Interviewer: The target is a helix-turn-helix transcriptional regulator from Bifidobacterium.

Target sequence: MTQRMEDRLKPEEYIGLAADLESDYLEVKHFLVSARREQGITQNDIASFLGLSDTQVREFEQYDYDPRISELHEYAMAVGVRINPDPKRISESSVSYFTDNKDAAQVEPVEVLENERYTKMVFIENIAA

Starting minibinder: DEEEEEFEEESREELLEELKKFVRKRIKLIRKIGKDNGISDEVTNRVINKIEKQYKRVVSSDDDPYTIKSLIRALRKFYRLFLSFPFSR

This is the structural model for those sequences.
């Protein structure tokens, strides 16, 4: 039973959560770009594969570019990366259970493993732990 | 507080030095704001560690100057999020 006020975030917990969310995205973006580079795939190769201009691919790779989810997924397909989100409620104890079943490496795994996310992604399996 | 956009006369080393100064200044401000508003060291350090991680990544990368500037813009957004939180008001 959730009967405690601790289920509500304190102001400082909102700050930590916001930082985590921004950092999580940057880690995914970095992983994607690194996958391109490590495979020797040029930005022009991505542009040709996706039907984009070289400029559009370069812009996608900028730290401050905020893509639509479809853009992110198309880039991930072009570089052969699976993105596997692992949302958690922050009201759970800081427990990390199964984080080793990933194809899209959890690029920010160490810090993220101790952070919790909210129950937004309802399609995540209801794991009776 | 707004930087002038200089033509690409800045080298990678110059931009990395500017980024380093930017990051150091932001970290000091974050620590001060956290202390002034009663934010725990654990939360404050977590924010700082994520910023330092992005800085270290750029330092070790082959990113060109245009891309390095984009990190400054991304980190400014991050910092602004921290400042806009309604602690002090």
């Amino acid at each position: 039973m959730t009967q405690r006020m601790e289920d509500r975030l304190k102001p400082e917990e909102y700050i930590g959560l916001a930082a985590d969310l921004e950092s999580d995205y940057l880690e995914v973006k970095h992983f994607l770009v690194s996958a391109r580079r490590e495979q020797g795939i040029t930005q022009n190769d991505i542009a040709s594969f996706l039907g984009l201009s070289d400029t559009q691919v370069r812009e996608f790779e900028q730290y401050d570019y905020d893509p639509r989810i479809s853009e992110l997924h198309e880039y991930a397909m072009a570089v052969g990366v699976r993105i596997n989100p692992d949302p958690k409620r922050i009201s759970e104890s800081s427990v990390s259970y199964f984080t080793d079943n990933k194809d899209a490496a959890q690029v920010e795994p160490v810090e993220v493993l101790e952070n919790e996310r909210y129950t937004k992604m309802v399609f995540i399996e209801n794991i009776a732990a | 507080d707004e930087e002038e956009e200089e033509f690409e006369e800045e080298s990678r080393e110059e931009l990395l030095e500017e980024l380093k100064k930017f990051v150091r200044k932001r970290i000091k401000l974050i620590r001060k704001i956290g202390k002034d508003n009663g934010i725990s060291d654990e939360v404050t350090n977590r924010v700082i560690n994520k910023i330092e991680k992005q800085y270290k990544r750029v330092v070790s990368s082959d990113d060109d100057p245009y891309t390095i500037k984009s990190l400054i813009r991304a980190l400014r957004k991050f910092y602004r999020l921290f400042l806009s939180f309604p602690f002090s008001r």

Designer: All structures and binding outcomes here are predictions, with no measurements behind them.

Interviewer: Is complex formation favoured or disfavoured by the binder changes Tyr66Gln/Ser70Phe/Phe85Gln?

Designer: Strongly disfavoured, in the prediction. Ser70 originally hydrogen-bonds to target Gln62 and the Tyr63 backbone, Tyr66 rests against Gln62, and Phe85 covers target Pro11, Tyr14 and Ile15. The mutant cannot be placed reliably. Phenylalanine may be too bulky at 70, but its effect isn't isolated.

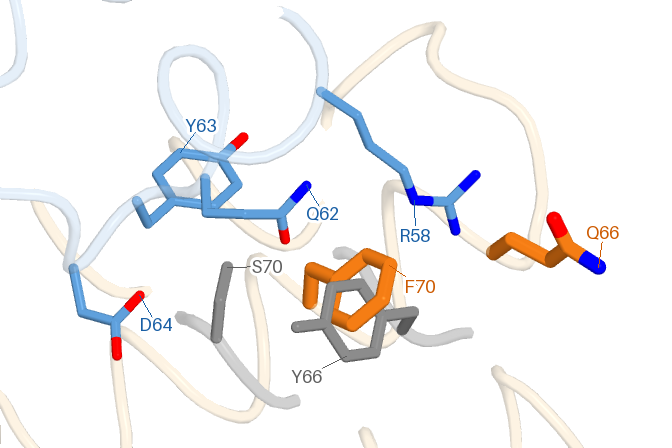
Ser70Phe and Tyr66Gln overlaid on the earlier pose near target Gln62 and Tyr63, with old side chains gray, new ones orange and target residues blue. Only one of the repeated predictions is pictured each time, with dashes for its possible hydrogen bonds; the text goes by what most predictions agree on, which may be fewer bonds.

Interviewer: How would you categorise Gln54Tyr/Arg57Tyr/Phe78Ile?

Designer: As sharply reducing predicted affinity, with no dependable pose. Gln54 hydrogen-bonds to target Glu27 and Arg57 forms a salt bridge with it, while Phe78 lies against target Ala19 and Glu22. Reshaping all three may spoil the fit along that helix.

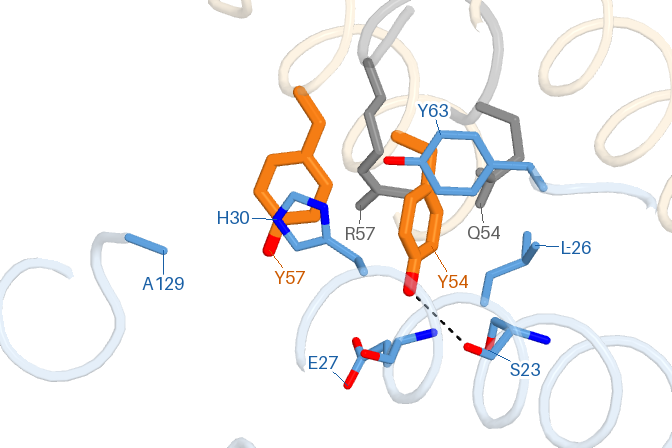
Gln54Tyr and Arg57Tyr beside target Leu26, Glu27 and His30.

Interviewer: Which way does affinity move with Ser40Leu/Ala74Met/Lys77Met?

Designer: Far downward, as modelled, and the placement becomes uncertain. Ser40's backbone bonds to target Glu12, and Lys77 has no lasting contact. Ala74 sits against target Tyr63 and Asp64, where methionine may lack room.

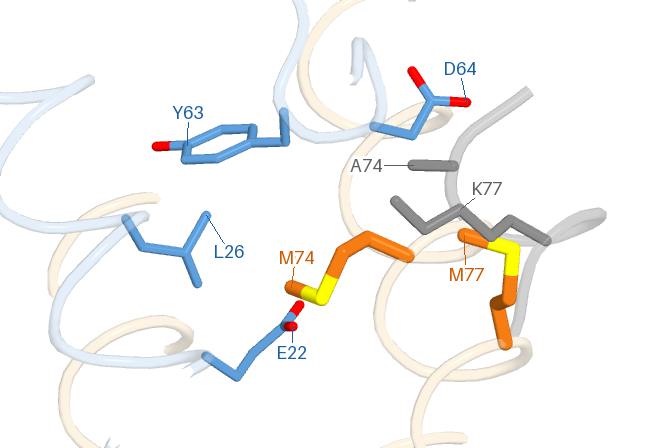
Ala74Met and Lys77Met near target Glu22, Tyr63 and Asp64.

Interviewer: True or false: Gln54Asn/Phe85Leu binds less well than the running best.

Designer: True, it is predicted to bind less well. Both side chains shrink, one beside target Leu26 and Glu27, the other on the hydrophobic patch around target Ile15. Without a trustworthy pose, I can't say which matters.

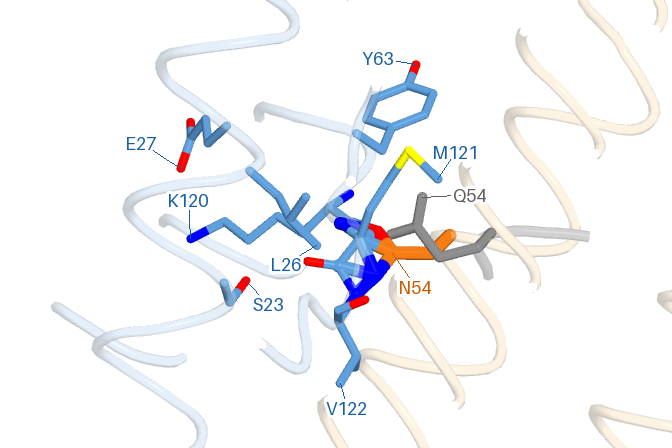
Gln54Asn with target Ser23, Leu26 and Glu27.

Interviewer: Does Val43Ile/Thr67Gln bring stronger binding?

Designer: Yes, stronger binding is predicted. The larger Ile43 keeps valine's contact with target Glu12 and adds Glu13. Gln67 stays against target Tyr63 but trades threonine's hydrogen bond to Gln62 for one to target Arg37. Extra reach may help at either site, though the whole binder also shifts. This becomes the running best.

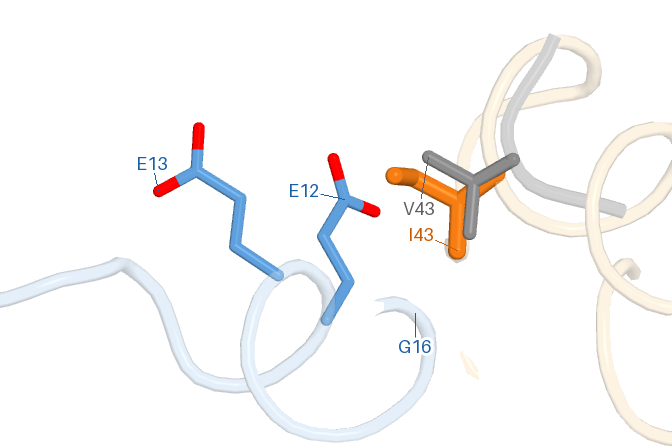
Val43Ile beside target Glu12, Glu13 and Gly16.

Interviewer: Does Ser70Phe/Phe78Met favour or disfavour the complex?

Designer: The prediction heavily disfavours it and offers no reliable arrangement. The changes remove Ser70's hydroxyl, beside the target's Tyr63 backbone, and Phe78's ring, which spans target Ala19, Glu22, Ser23 and Leu26. Both positions also feature in earlier large setbacks, suggesting that the original residues suit them.

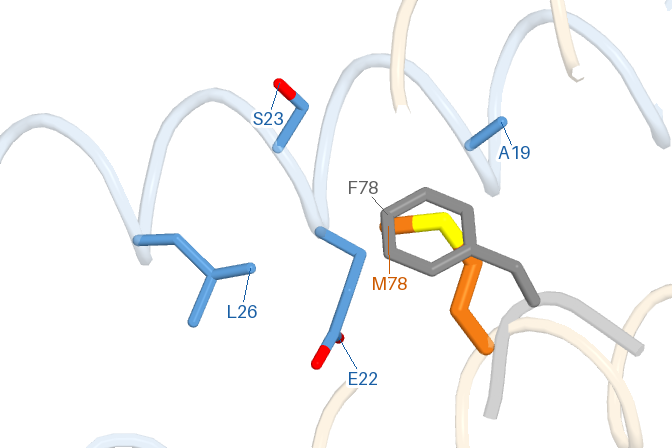
Phe78Met overlaid on the earlier pose near target Ala19, Glu22, Ser23 and Leu26.

Interviewer: Is Arg57Met/Phe85Leu/Phe87Lys affinity-enhancing, reducing or neutral?

Designer: Affinity-reducing, by prediction. Met57 still touches target Glu27 and His30 but cannot form arginine's salt bridge. Leu85 keeps contact with target Ile15, and position 87 has no stable partner before or after. Phe85Leu again accompanies a decline, so the ring may matter.

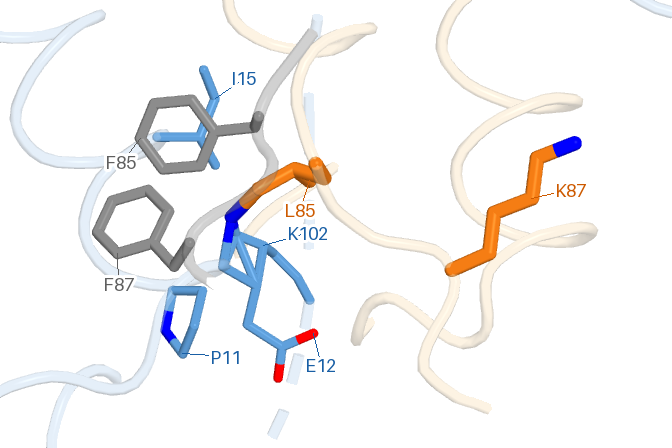
Phe85Leu and Phe87Lys near target Pro11 and Ile15, with the old binder overlaid on the new pose.

Interviewer: Where does affinity go with Glu42Lys/Arg46His/Gln54Asn?

Designer: Upward, as computed. Where Glu42 had no regular partner, Lys42 hydrogen-bonds to target Ser96 and the backbones of Ser96 and Phe98, plausibly anchoring that loop. His46 replaces a salt bridge to target Asp20 with a hydrogen bond, and Asn54 preserves the contacts with target Ser23 and Leu26. All three changes carry forward.

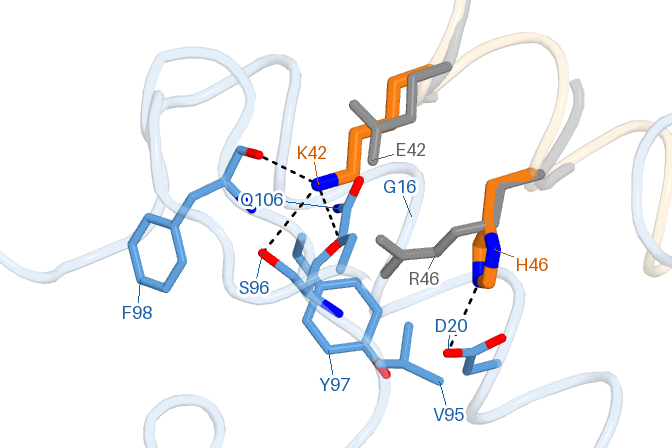
Arg46His and Glu42Lys near target Asp20, Ser96 and Phe98, with the old binder overlaid.

Interviewer: True or false: Asn49Ser/Arg57Met weakens binding.

Designer: False; predicted binding is about the same. Position 49 has no settled contact either way. Met57 loses arginine's bond to the target's Leu26 backbone but still lies against Glu27 and His30, so packing may suffice here. Neither change is kept.

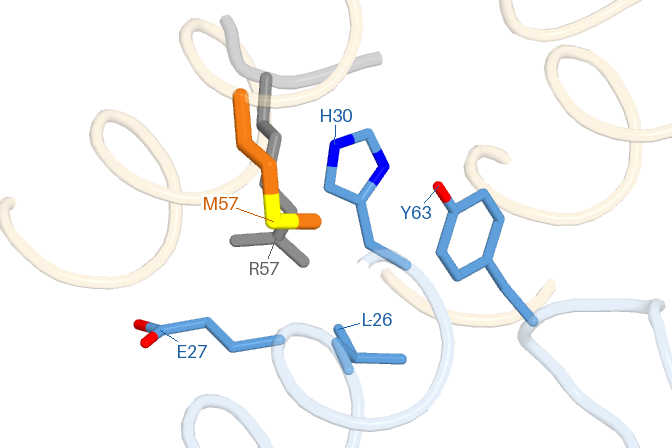
Arg57Met beside target Leu26, Glu27 and His30.

Interviewer: Does Ile39Glu/Asn45Asp bind more strongly than the running best?

Designer: No, modelled binding weakens greatly. Ile39 leans on target Glu12, and glutamate puts a negative charge beside that acid, so repulsion is a likely cause. Position 45 makes no persistent contact in either form.

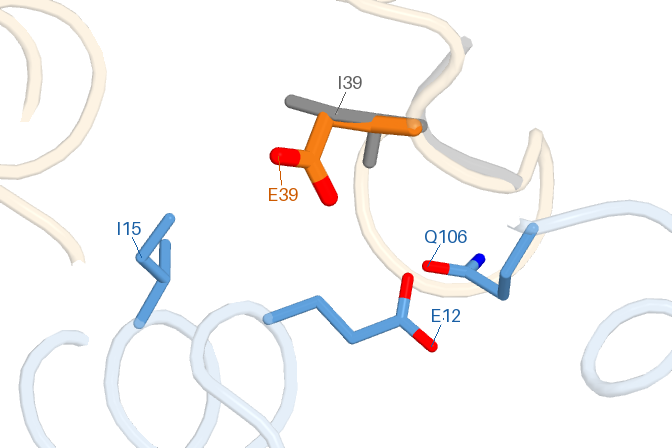
Ile39Glu near target Glu12 and Ile15, with the old binder overlaid.

Interviewer: Is complex formation favoured or disfavoured by Asn54Leu/Tyr55His/Arg57Ile?

Designer: Neither; the prediction hardly moves. Leu54 packs against target Ser23 and Leu26, and Ile57 against Glu27 and His30, while position 55 stays out of steady contact. Packing may compensate for the lost hydrogen bonds. The running best stands.

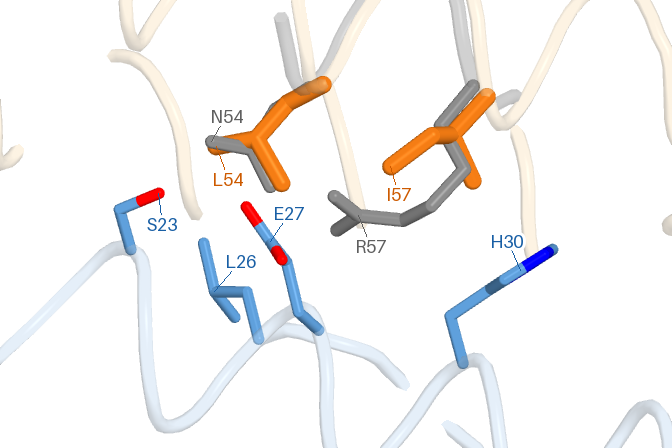
Asn54Leu and Arg57Ile along target Ser23, Leu26, Glu27 and His30.

Interviewer: Which category fits Asn49Ser/Tyr66Ser?

Designer: Affinity-enhancing, as modelled. Tyr66, by now resting on target Arg58, gives way to a small serine that hydrogen-bonds to target Gln62 as the pose shifts. Ser49 finds no stable partner, so position 66 is the likelier contributor, though it isn't changed alone. Both join the running best.

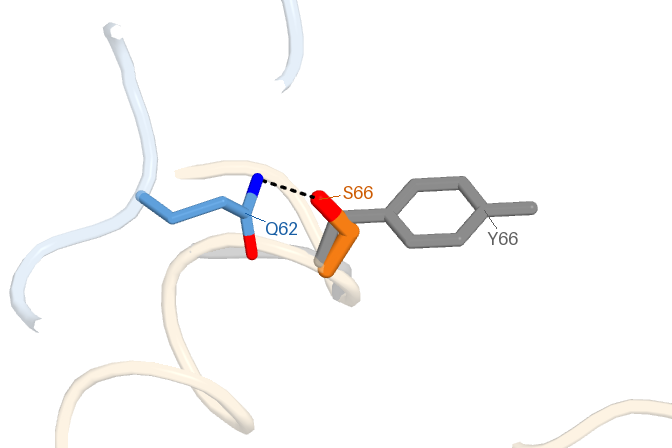
Tyr66Ser beside target Gln62, with the old binder overlaid.

Interviewer: Which direction does affinity take with Phe22Glu/Arg89Leu?

Designer: Downward, in the prediction. Neither binder position engages the target consistently, before or after, so the contacts don't explain it.

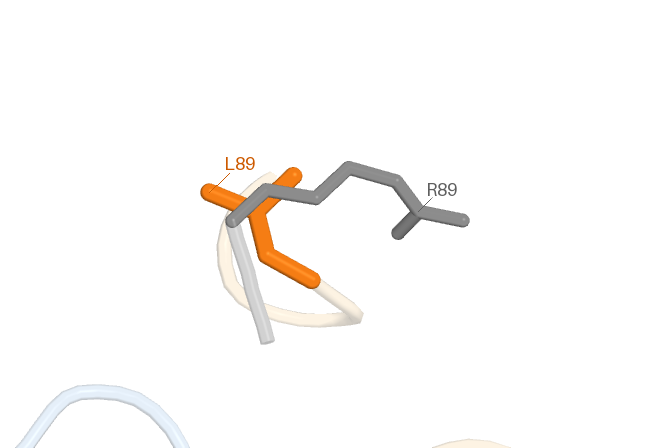
Arg89Leu, with no target residue close enough to draw.

Interviewer: True or false: Ile27Leu/Lys77Arg falls short of the running best.

Designer: True, weaker binding is expected. Binder position 27 lies outside the interface. Lys77 only grazes target Glu22, whereas arginine forms a salt bridge there and bonds to the target's Asp64 backbone. However, the binder shifts, and its Phe78 loses target Ser23 and Leu26 while its Leu81 loses Ala18. That lost packing may outweigh the new bonds.

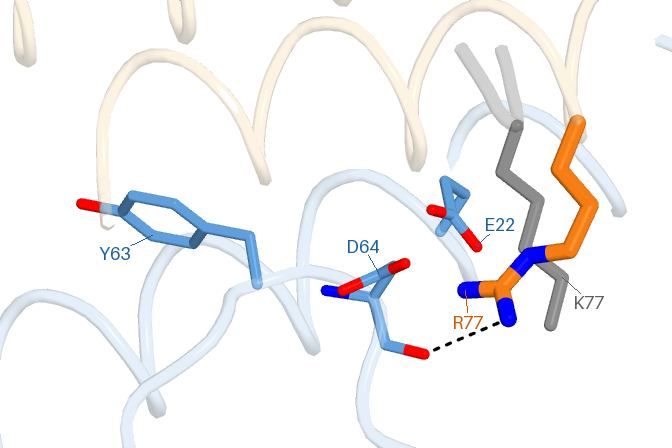
Lys77Arg with target Glu22, Tyr63 and Asp64.

Interviewer: Does Lys50Met/Arg73Leu/Ala74Leu strengthen binding?

Designer: No, computed binding is far weaker, with no credible pose. Lys50 and Arg73 form salt bridges with target Asp20 and Asp64 respectively, which nonpolar replacements cannot do. Leu74 may also crowd target Tyr63 and Asp64.

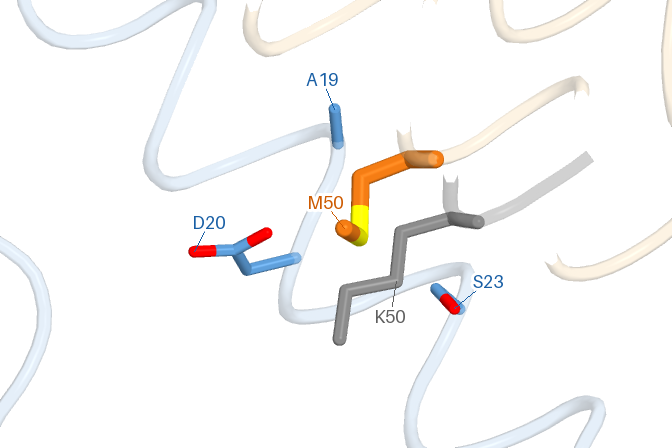
Lys50Met near target Ala19, Asp20 and Ser23.

Interviewer: Is the complex favoured or disfavoured by Asn45Gly/Asp62Val?

Designer: Disfavoured, according to the prediction. Gly45 newly brushes target Val107, and Val62, like the aspartate, only skims the area around target Arg37. Elsewhere, binder Arg57 and Asp63 lose hydrogen bonds to target Leu26 and Tyr63. Glycine might loosen the binder's helix, but that is conjecture.

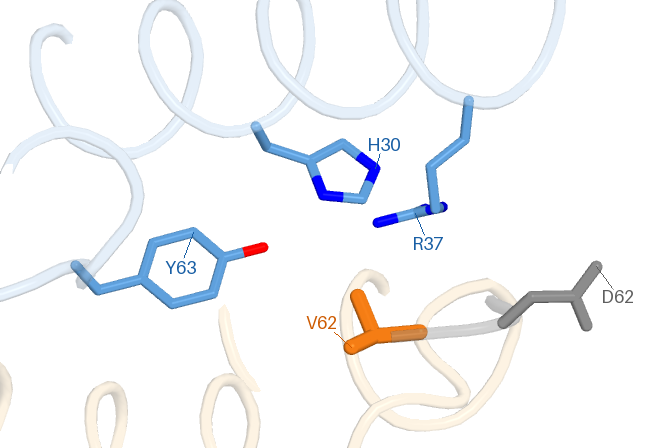
Asp62Val near target His30, Arg37 and Tyr63, with the old binder overlaid.

Interviewer: Which design is best overall?

Designer: The one carrying Glu42Lys/Val43Ile/Arg46His/Asn49Ser/Gln54Asn/Tyr66Ser/Thr67Gln, predicted to bind far better than the start, with a confidently modelled interface.

Its sequence: DEEEEEFEEESREELLEELKKFVRKRIKLIRKIGKDNGISDKITNHVISKIEKNYKRVVSSDDDPSQIKSLIRALRKFYRLFLSFPFSR

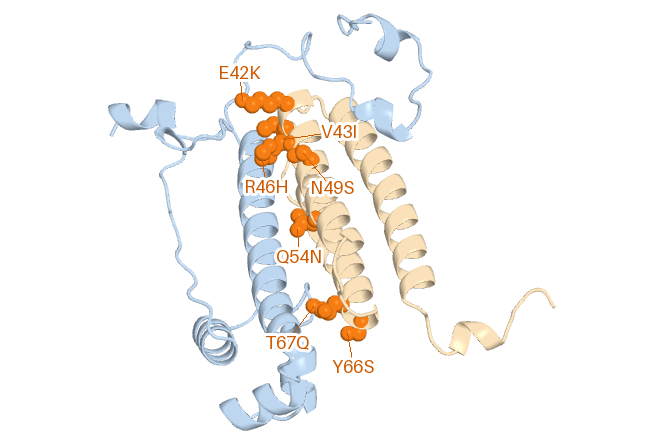
The final complex, with the target pale blue, the binder pale orange and changed side chains as orange spheres.

Interviewer: What does this target want from a binder?

Designer: The changes come in groups, so individual preferences are inferences. Along the binder's second helix, the predictions favour lysine at 42 for the target's Ser96 loop, isoleucine at 43 for packing, and histidine at 46 and lysine at 50 facing target Asp20. Positions 54 and 57 accept polar or aliphatic side chains.

On the third helix, they favour serines at 66 and 70, glutamine at 67, arginine at 73 and alanine at 74, fitted around the target loop from Gln62 to Asp64. Binder Phe78, Leu81, Phe82 and the nearby Phe85 supply hydrophobic cover from target Ile15 to Leu26.

The predictions argue against bulk at 70 or 74, an acid beside target Glu12, stripping the charges at 50 and 73, and gaining polar contacts at the expense of that hydrophobic cover.